A phenylalanine on a helix of the target, a heme-binding protein from Actinomycetes, meets both helices and the N-terminal loop of a 70-residue minibinder. Other aromatic side chains share the site, along with arginines and a glycine-containing loop. All structures and binding effects described here come from computation, not from experiment.

Target sequence: MSQLTLEHAQKLSAAACDKAREIGVAMTVAIVDAGGHLVSLTRMDGAPFVVTEIAIGKAYTAASFGMPTSDVAERFADRVQFTTAIQVATQGRFMLSKGGLPIVADGRTIGGIAASGGTGEQDVTVVQAALT

Starting binder sequence: SNALDKEDVELLMRALINLWKNVKKSGESDSEEPKKLLRAIVKVIKEYTAEEEMELFEKYEKKLEELMNE

Predicted complex (target, then binder):
């Protein structure tokens, strides 16, 4: 049965960081397994420490929904009170902003990967490159 | 609309059920921490669920509670 391994997560994280360096933005990259447990966290030199928890929450959210966090955010964009409440109640585990993608193997979500530190578009670019 | 519709409730509650099933598969102990988190999320979803969707929400809520108490 396919499962996210540390070696797989390390390769994805390295690829994401390579892309972040290429576009000139220092980021934090977080990878969680299908149960939302943190597997890998990489903070690039110069990445703001405040984005660490955001990256973890985006990865958690992508794994939980099996969807890009941009899609989840767009679906609930007009429901600010709900999205505020759920982000507070989960202490950031549900983080409804761009930059998280599910990690998929054999048609199943096996985890989530996210980046934070740039614009939402830059964050997406970085994690998409890791998964391509 | 500000209220969660049928598709919203289904998306959210299925994500929670799937998350719980994966937490169990990881061999996590009988810790109350994951259950506490999921129950907090469920309470928020209930608060924002449209009145006409409350039966659907309650069906999912029962299913999740059954799974968490196995």
């Amino acid at each position: 049965m396919s499962q996210l391994t540390l070696e797989h997560a390390q390769k994805l994280s390295a690829a994401a960081c390579d892309k972040a360096r290429e576009i000139g933005v220092a980021m934090t990259v977080a990878i969680v397994d299908a149960g939302g447990h943190l597997v890998s966290l990489t903070r690039m030199d110069g990445a703001p420490f405040v984005v660490t928890e955001i990256a973890i929450g985006k990865a958690y959210t992508a794994a939980s929904f099996g969807m890009p966090t941009s899609d989840v955010a767009e679906r609930f964009a007009d429901r600010v009170q709900f999205t505020t409440a759920i982000q507070v109640a989960t202490q950031g585990r549900f983080m409804l902003s761009k930059g998280g993608l599910p990690i998929v193997a054999d048609g199943r979500t096996i985890g989530g990967i996210a980046a934070s530190g740039g614009t939402g578009e830059q964050d997406v670019t970085v994690v998409q490159a890791a998964l391509t | 609309s500000n209220a969660l519709d049928k598709e919203d409730v289904e998306l959210l509650m299925r994500a929670l059920i799937n998350l719980w099933k994966n937490v169990k598969k990881s061999g996590e102990s009988d810790s109350e921490e994951p259950k506490k988190l999921l129950r907090a999320i469920v309470k928020v979803i209930k608060e924002y669920t449209a009145e006409e969707e409350m039966e659907l929400f309650e069906k999912y809520e029962k299913k999740l509670e059954e799974l968490m108490n196995e």

That phenylalanine, F82, forms a nonpolar surface with target F65 and F76, covered by binder L4 in the loop and L11, L12 and A15 in helix 1. Binder D5, E7 and D8 form salt bridges with target R75, and D5 and D8 also reach R79. Farther along helix 1, L19 rests against target G35 and Y60. Helix 2 presents L37, I41, V44 and Y48 to target residues between Q81 and F94. Each mutant is made from, and compared with, the running best, initially this design.

The helix 1 mutations L12N and S26F are together computed to be strongly unfavorable. L12 originally lies against target F65, F76 and F82, whereas S26 only grazes target H37. The mutant cannot be placed reliably on the target. A polar amide probably suits the three rings poorly, although the effects of the two mutations cannot be separated.

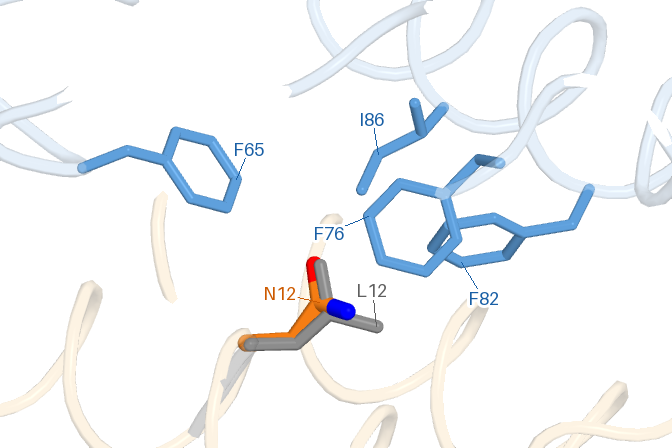
Binder mutation L12N beside target F65, F76, F82 and I86, with the old side chain gray, the new one orange and target residues blue. These views use one predicted model apiece and draw its polar contacts as dashes; a bond that most other predictions lack is treated as absent in the text.

With L4K alone, the design is expected to be a much weaker binder. The loop leucine contacts target F76 and F82, and no dependable bound arrangement emerges with lysine. The likely cost is a positive charge introduced at a nonpolar contact close to target arginines.

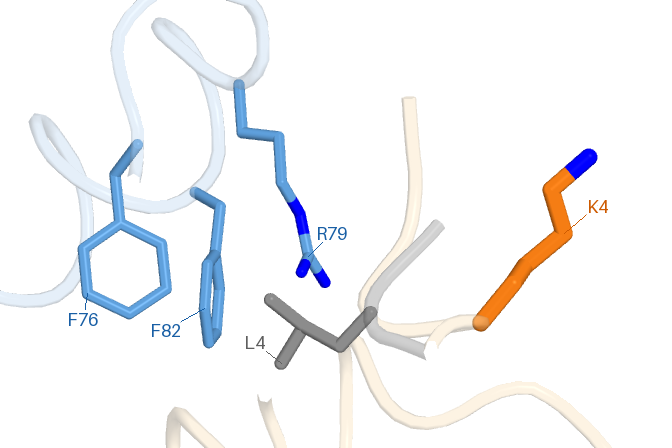
Binder mutation L4K with target F76, R79 and F82.

Combining A15G and N18Y in helix 1 is computed to be highly unfavorable. Beforehand, A15 sits against target F65 and N18 just reaches target S64; afterward, the binding geometry is uncertain. Glycine removes a packing methyl and tends to destabilize helices, and tyrosine may be too bulky, so either could be responsible.

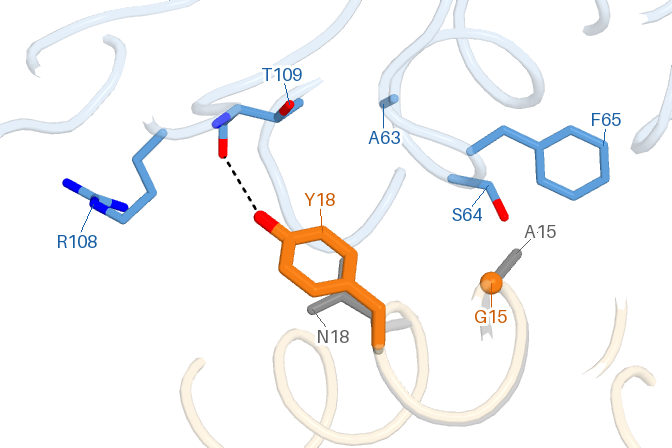
Binder mutations A15G and N18Y with target A63, S64, F65 and R108.

The L4M/I41V mutant is expected to be a weaker binder. In the loop, methionine retains the contact with target F82 but loses F76. In helix 2, valine retains target I86 but loses T90 and F94. A hydrogen bond from binder N22 to the target A34 backbone and a salt bridge from binder E33 to target R93 appear, apparently without compensating.

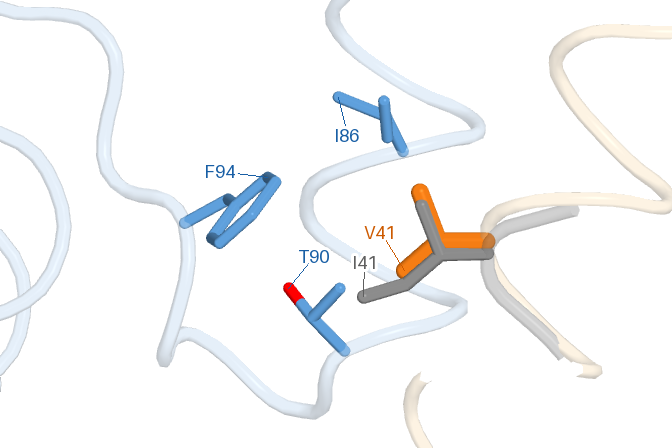
Binder mutation I41V with target I86, T90 and F94.

A3G with L16I is computed to be roughly neutral, and the starting design remains the running best. Loop position 3 goes from brushing target R79 to forming a backbone hydrogen bond with it, and binder N2 and L4 also engage that arginine. In helix 1, isoleucine gives up leucine's contact with target F94. These gains and this loss may cancel.

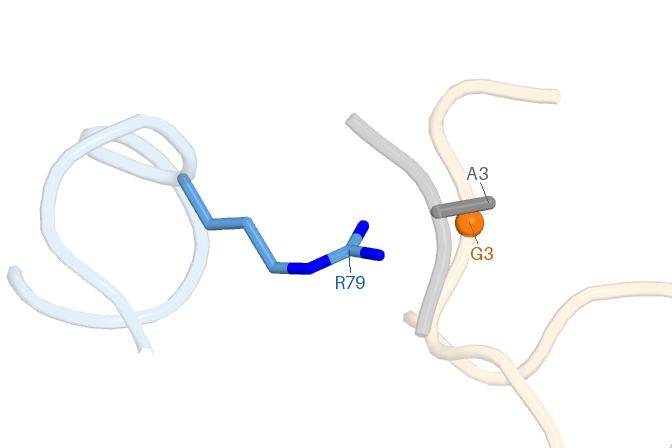
Binder mutation A3G with target R79.

Pairing L4V with L19T is computed to be unfavorable. Valine reaches target F82 but not F76, while threonine trades packing against target G35 and Y60 for a hydrogen bond to S64. Binder N2 gains contacts, but D5 and E7 lose their salt bridges to target R75, and binder I41 leaves target I86. Either shortened side chain could contribute.

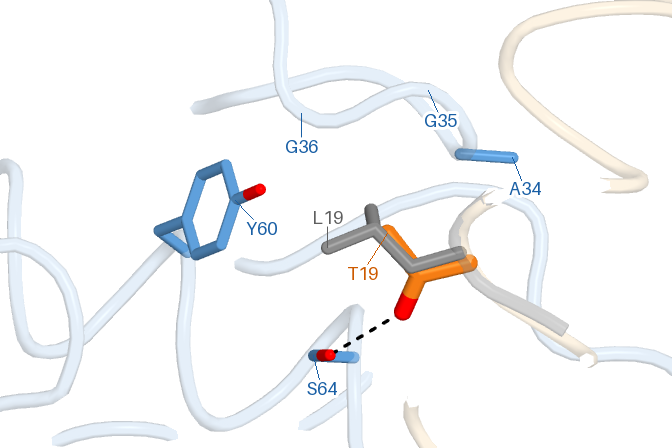
Binder mutation L19T with target G35, Y60 and S64.

The single mutation L12K is expected to give a weaker binder. Lysine stays against target F76 and F82, loses F65 and forms a salt bridge with target D78. The binder shifts, bringing its own D8 near that same acid, separating L4 from target F76 and breaking the D5 and E7 bridges to target R75. The new ion pair seems a poor exchange for the leucine's fit.

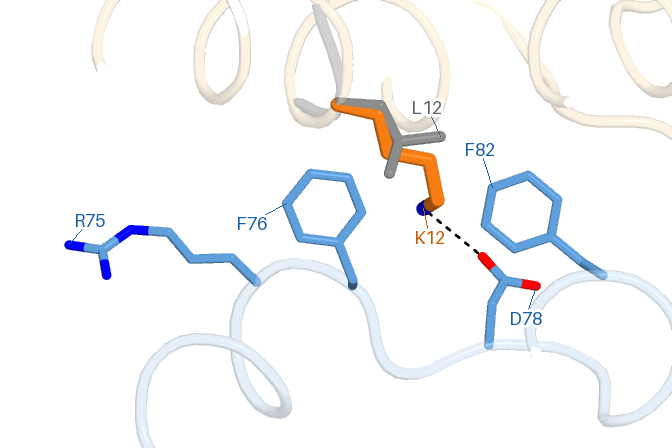
Binder mutation L12K with target R75, F76, D78 and F82, the old binder superimposed on the new pose.

For L4A together with Y48L, the computed effect is strongly unfavorable. Both original residues touch target F82, with L4 also covering target F76 and Y48, in helix 2, covering target Q81 and A85. No trustworthy complex is obtained for the mutant. Shrinking both side chains plausibly removes too much packing around F82.

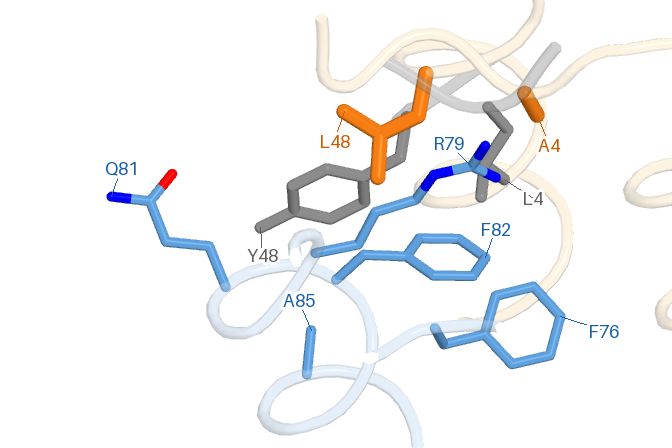
Binder mutations L4A and Y48L with target F76, Q81, F82 and A85.

The N2D/N22G mutant is expected to be a stronger binder and becomes the running best. Where loop residue N2 only skims target D78 and R79, aspartate lies against R79 and Q81 and hydrogen bonds to the target backbone at V80 and Q81. In helix 1, glycine largely gives up the contact of N22 with target A34. The benefit could reflect the new hydrogen bonds, extra room beside the target loop, or both.

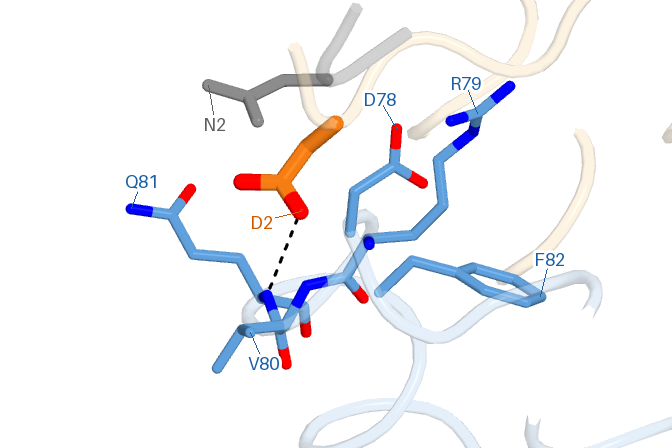
Binder mutation N2D with target D78, R79, V80 and Q81.

S26Y is computed to make little difference and is not retained. Serine in this helix 1 position scarcely reaches target D33 and H37, whereas tyrosine packs against Q3, D33 and A34. Meanwhile, binder D2 loses its packing with target R79 and its hydrogen bonds to V80 and Q81, which may offset the added surface.

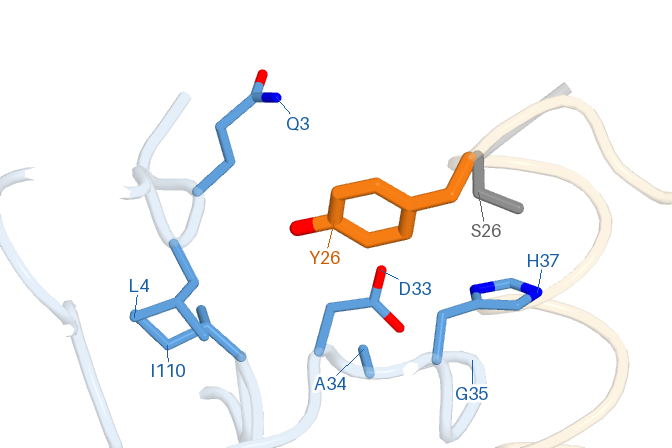
Binder mutation S26Y with target Q3, D33, A34 and H37.

At the same position, S26Q is computed to be unfavorable. Glutamine settles against target D33, which serine only grazes, and no other interaction changes appreciably. The contacts do not explain this result.

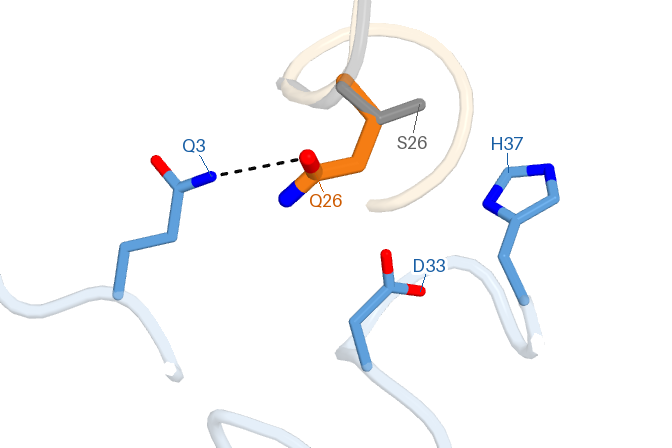
Binder mutation S26Q with target Q3, D33 and H37.

The helix 2 mutation I41A is computed to be favorable and joins N2D and N22G in the running best. Isoleucine contacts target I86, T90 and F94, while alanine only brushes the first two. Binder A15 gains a contact with target S64, and binder D2 loses its hold on target R79, V80 and Q81. A small side chain may let the helices seat differently, an advantage that local packing alone would not suggest.

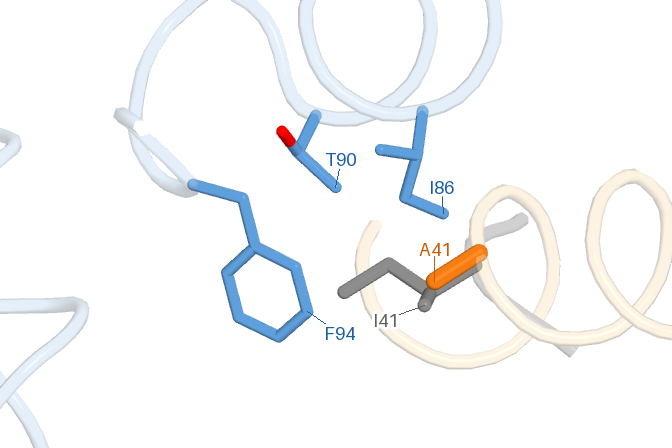
Binder mutation I41A with target I86, T90 and F94.

Introducing L19Y and A40L is expected to yield a far weaker binder. Tyrosine keeps target Y60 but exchanges G35 for R93, and L40 firms up a marginal helix 2 contact with target A89. Despite new contacts along helix 1, binder E28 loses target H37 and binder Y48 loses target A85. The added bulk may disturb the overall fit.

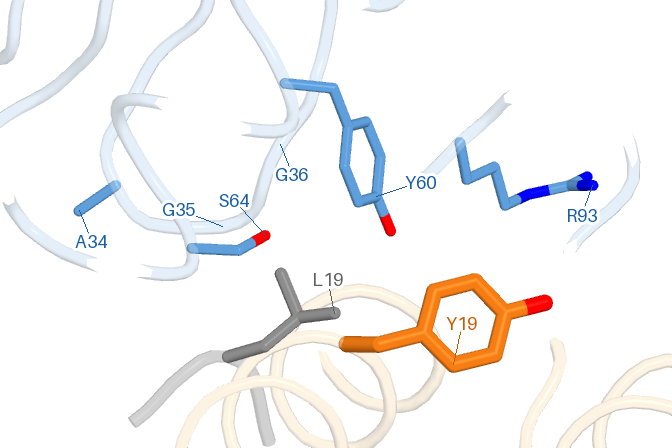
Binder mutation L19Y with target G35, Y60, S64 and R93.

V23L combined with L37W is computed to be very unfavorable. In helix 1, valine packs against target G35, but leucine makes only glancing contact with G35 and H37. In helix 2, tryptophan meets the same target residues as the leucine it replaces, Y60, T90 and R93, while binder Y48 loses target A85. The larger side chains add no firm contacts and may crowd the interface.

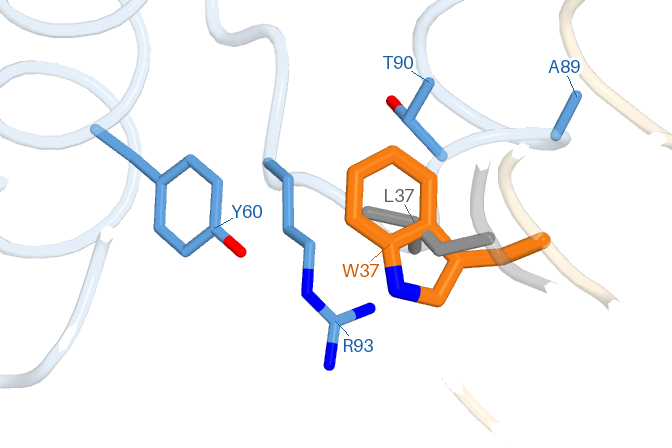
Binder mutation L37W with target Y60, A89, T90 and R93.

The E7I/Y48Q mutant is expected to be a much weaker binder. Isoleucine replaces a salt bridge to target R75 with simple packing. Glutamine touches target F82 and hydrogen bonds to its backbone, but lacks the tyrosine's contacts with Q81 and A85. Binder L4 also loses target F76, although binder D5 gains a bridge to target R79. Loss of the charge, the ring or both may account for the penalty.

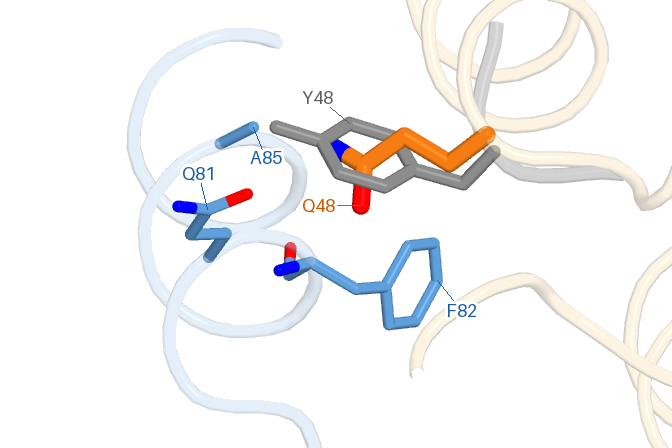
Binder mutation Y48Q with target Q81, F82 and A85.

Together, L4I and A41M are computed to be unfavorable. Like methionine and valine at position 4, isoleucine contacts target F82 but misses F76. M41 restores packing with target I86 and T90, and binder D2 recovers its contacts, while binder L16 loses target F94. The result fits a preference for leucine at 4 and a small residue at 41, without isolating either.

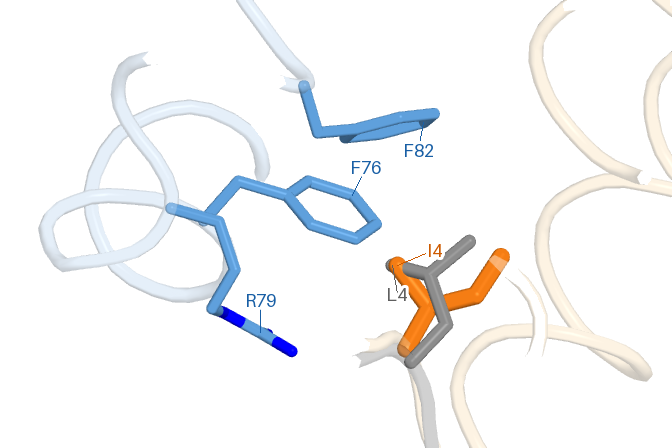
Binder mutation L4I with target F76, R79 and F82.

With G22D, the expected result is a weaker binder. Aspartate presses against target A34, where glycine only skirts A34 and G35. Binder A3 loses a backbone hydrogen bond to target R79, and binder A15 loses target S64. A side chain here may hold helix 1 away from the target loop, or its charge may be poorly accommodated.

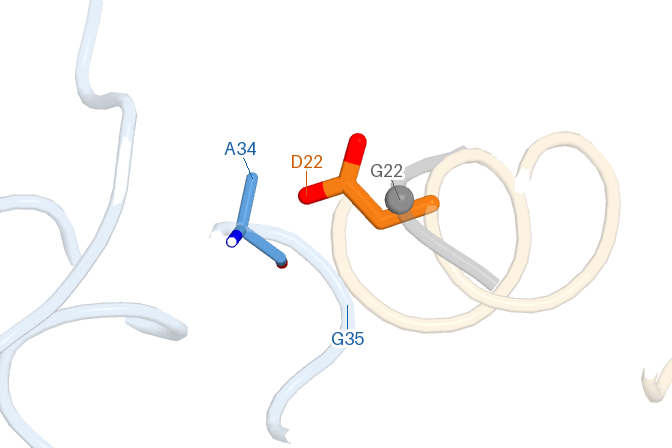
Binder mutation G22D with target A34 and G35.

L19N with Y48F is computed to be favorable, and both mutations enter the running best. Asparagine preserves leucine's packing against target Y60 while adding hydrogen bonds to Y60 and the G35 backbone. Phenylalanine keeps the contacts with target Q81, F82 and A85, suggesting that the tyrosine hydroxyl is dispensable. Binder N18 gains a hydrogen bond to the target S64 backbone, whereas those from binder A3 to target R79 and binder E28 to target H37 disappear. The new polar contacts are a plausible source of the gain, but neither mutation is tested alone.

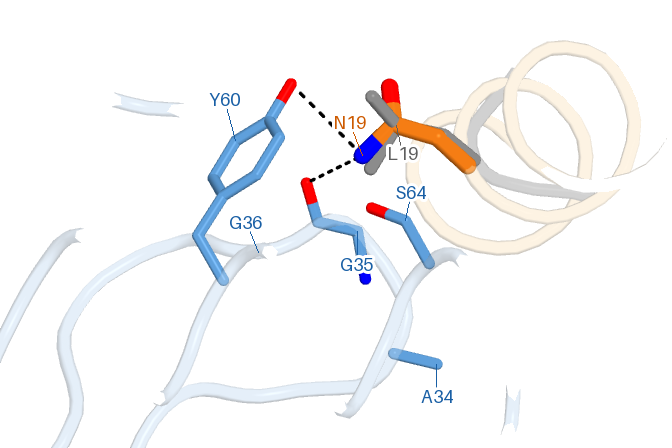
Binder mutation L19N with target G35, Y60 and S64.

K46R is expected to leave binding essentially unchanged and is not carried forward. Neither lysine nor arginine at this helix 2 position makes a persistent contact with the target, and the charge is conserved.

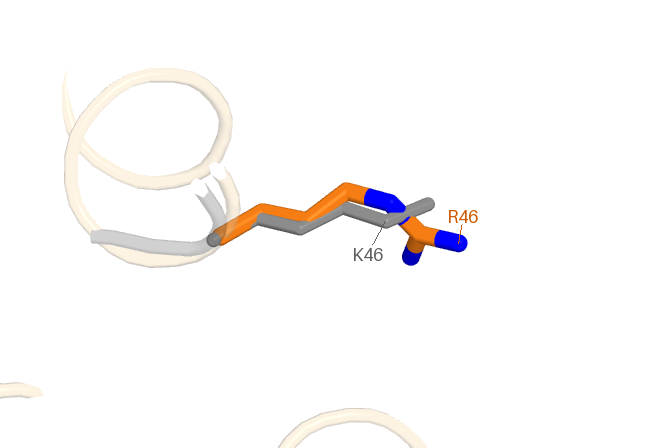
Binder mutation K46R, with no target residue near enough to be drawn.

The best design overall carries N2D, L19N, N22G, I41A and Y48F. It is expected to be a much stronger binder than the starting design, and its interface is predicted with confidence.

Final binder sequence: SDALDKEDVELLMRALINNWKGVKKSGESDSEEPKKLLRAAVKVIKEFTAEEEMELFEKYEKKLEELMNE

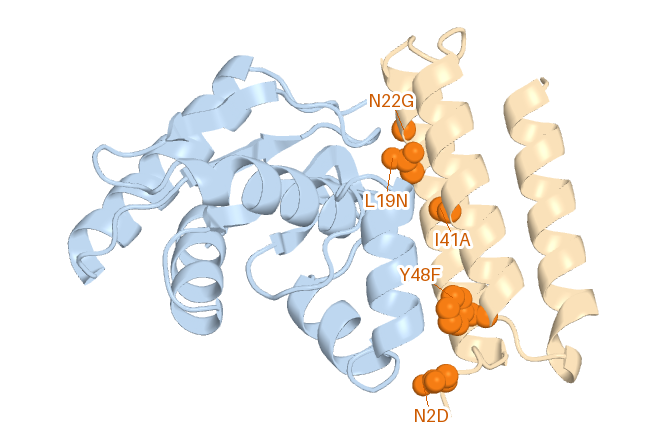
The final complex, with the target pale blue, the binder pale orange and side chains that differ from the start shown as orange spheres.

The predictions favor a binder that covers target F65, F76 and F82 with well-fitted nonpolar side chains. Binder L4, L11, L12 and A15 provide this cover, with L16 against target F94. Leucine is the only residue tried at position 4 that is seen to span F76 and F82. On helix 2, L37 meets target T90 and R93, while V44 and an aromatic ring at 48 cover target F82 and A85. Acidic residues at binder positions 5, 7 and 8 complement target R75, with D8 also pairing with R79.

Near target G35 and Y60, the predictions favor compact binder residues: a hydrogen-bonding asparagine at 19, at least alongside F48, and glycine at 22. Alanine is likewise preferred to isoleucine at 41. Changes to avoid are polar or charged residues at 4 and 12 and, judging from paired mutations, loss of the ring at 48 or added bulk around 19, 23, 37 and 40.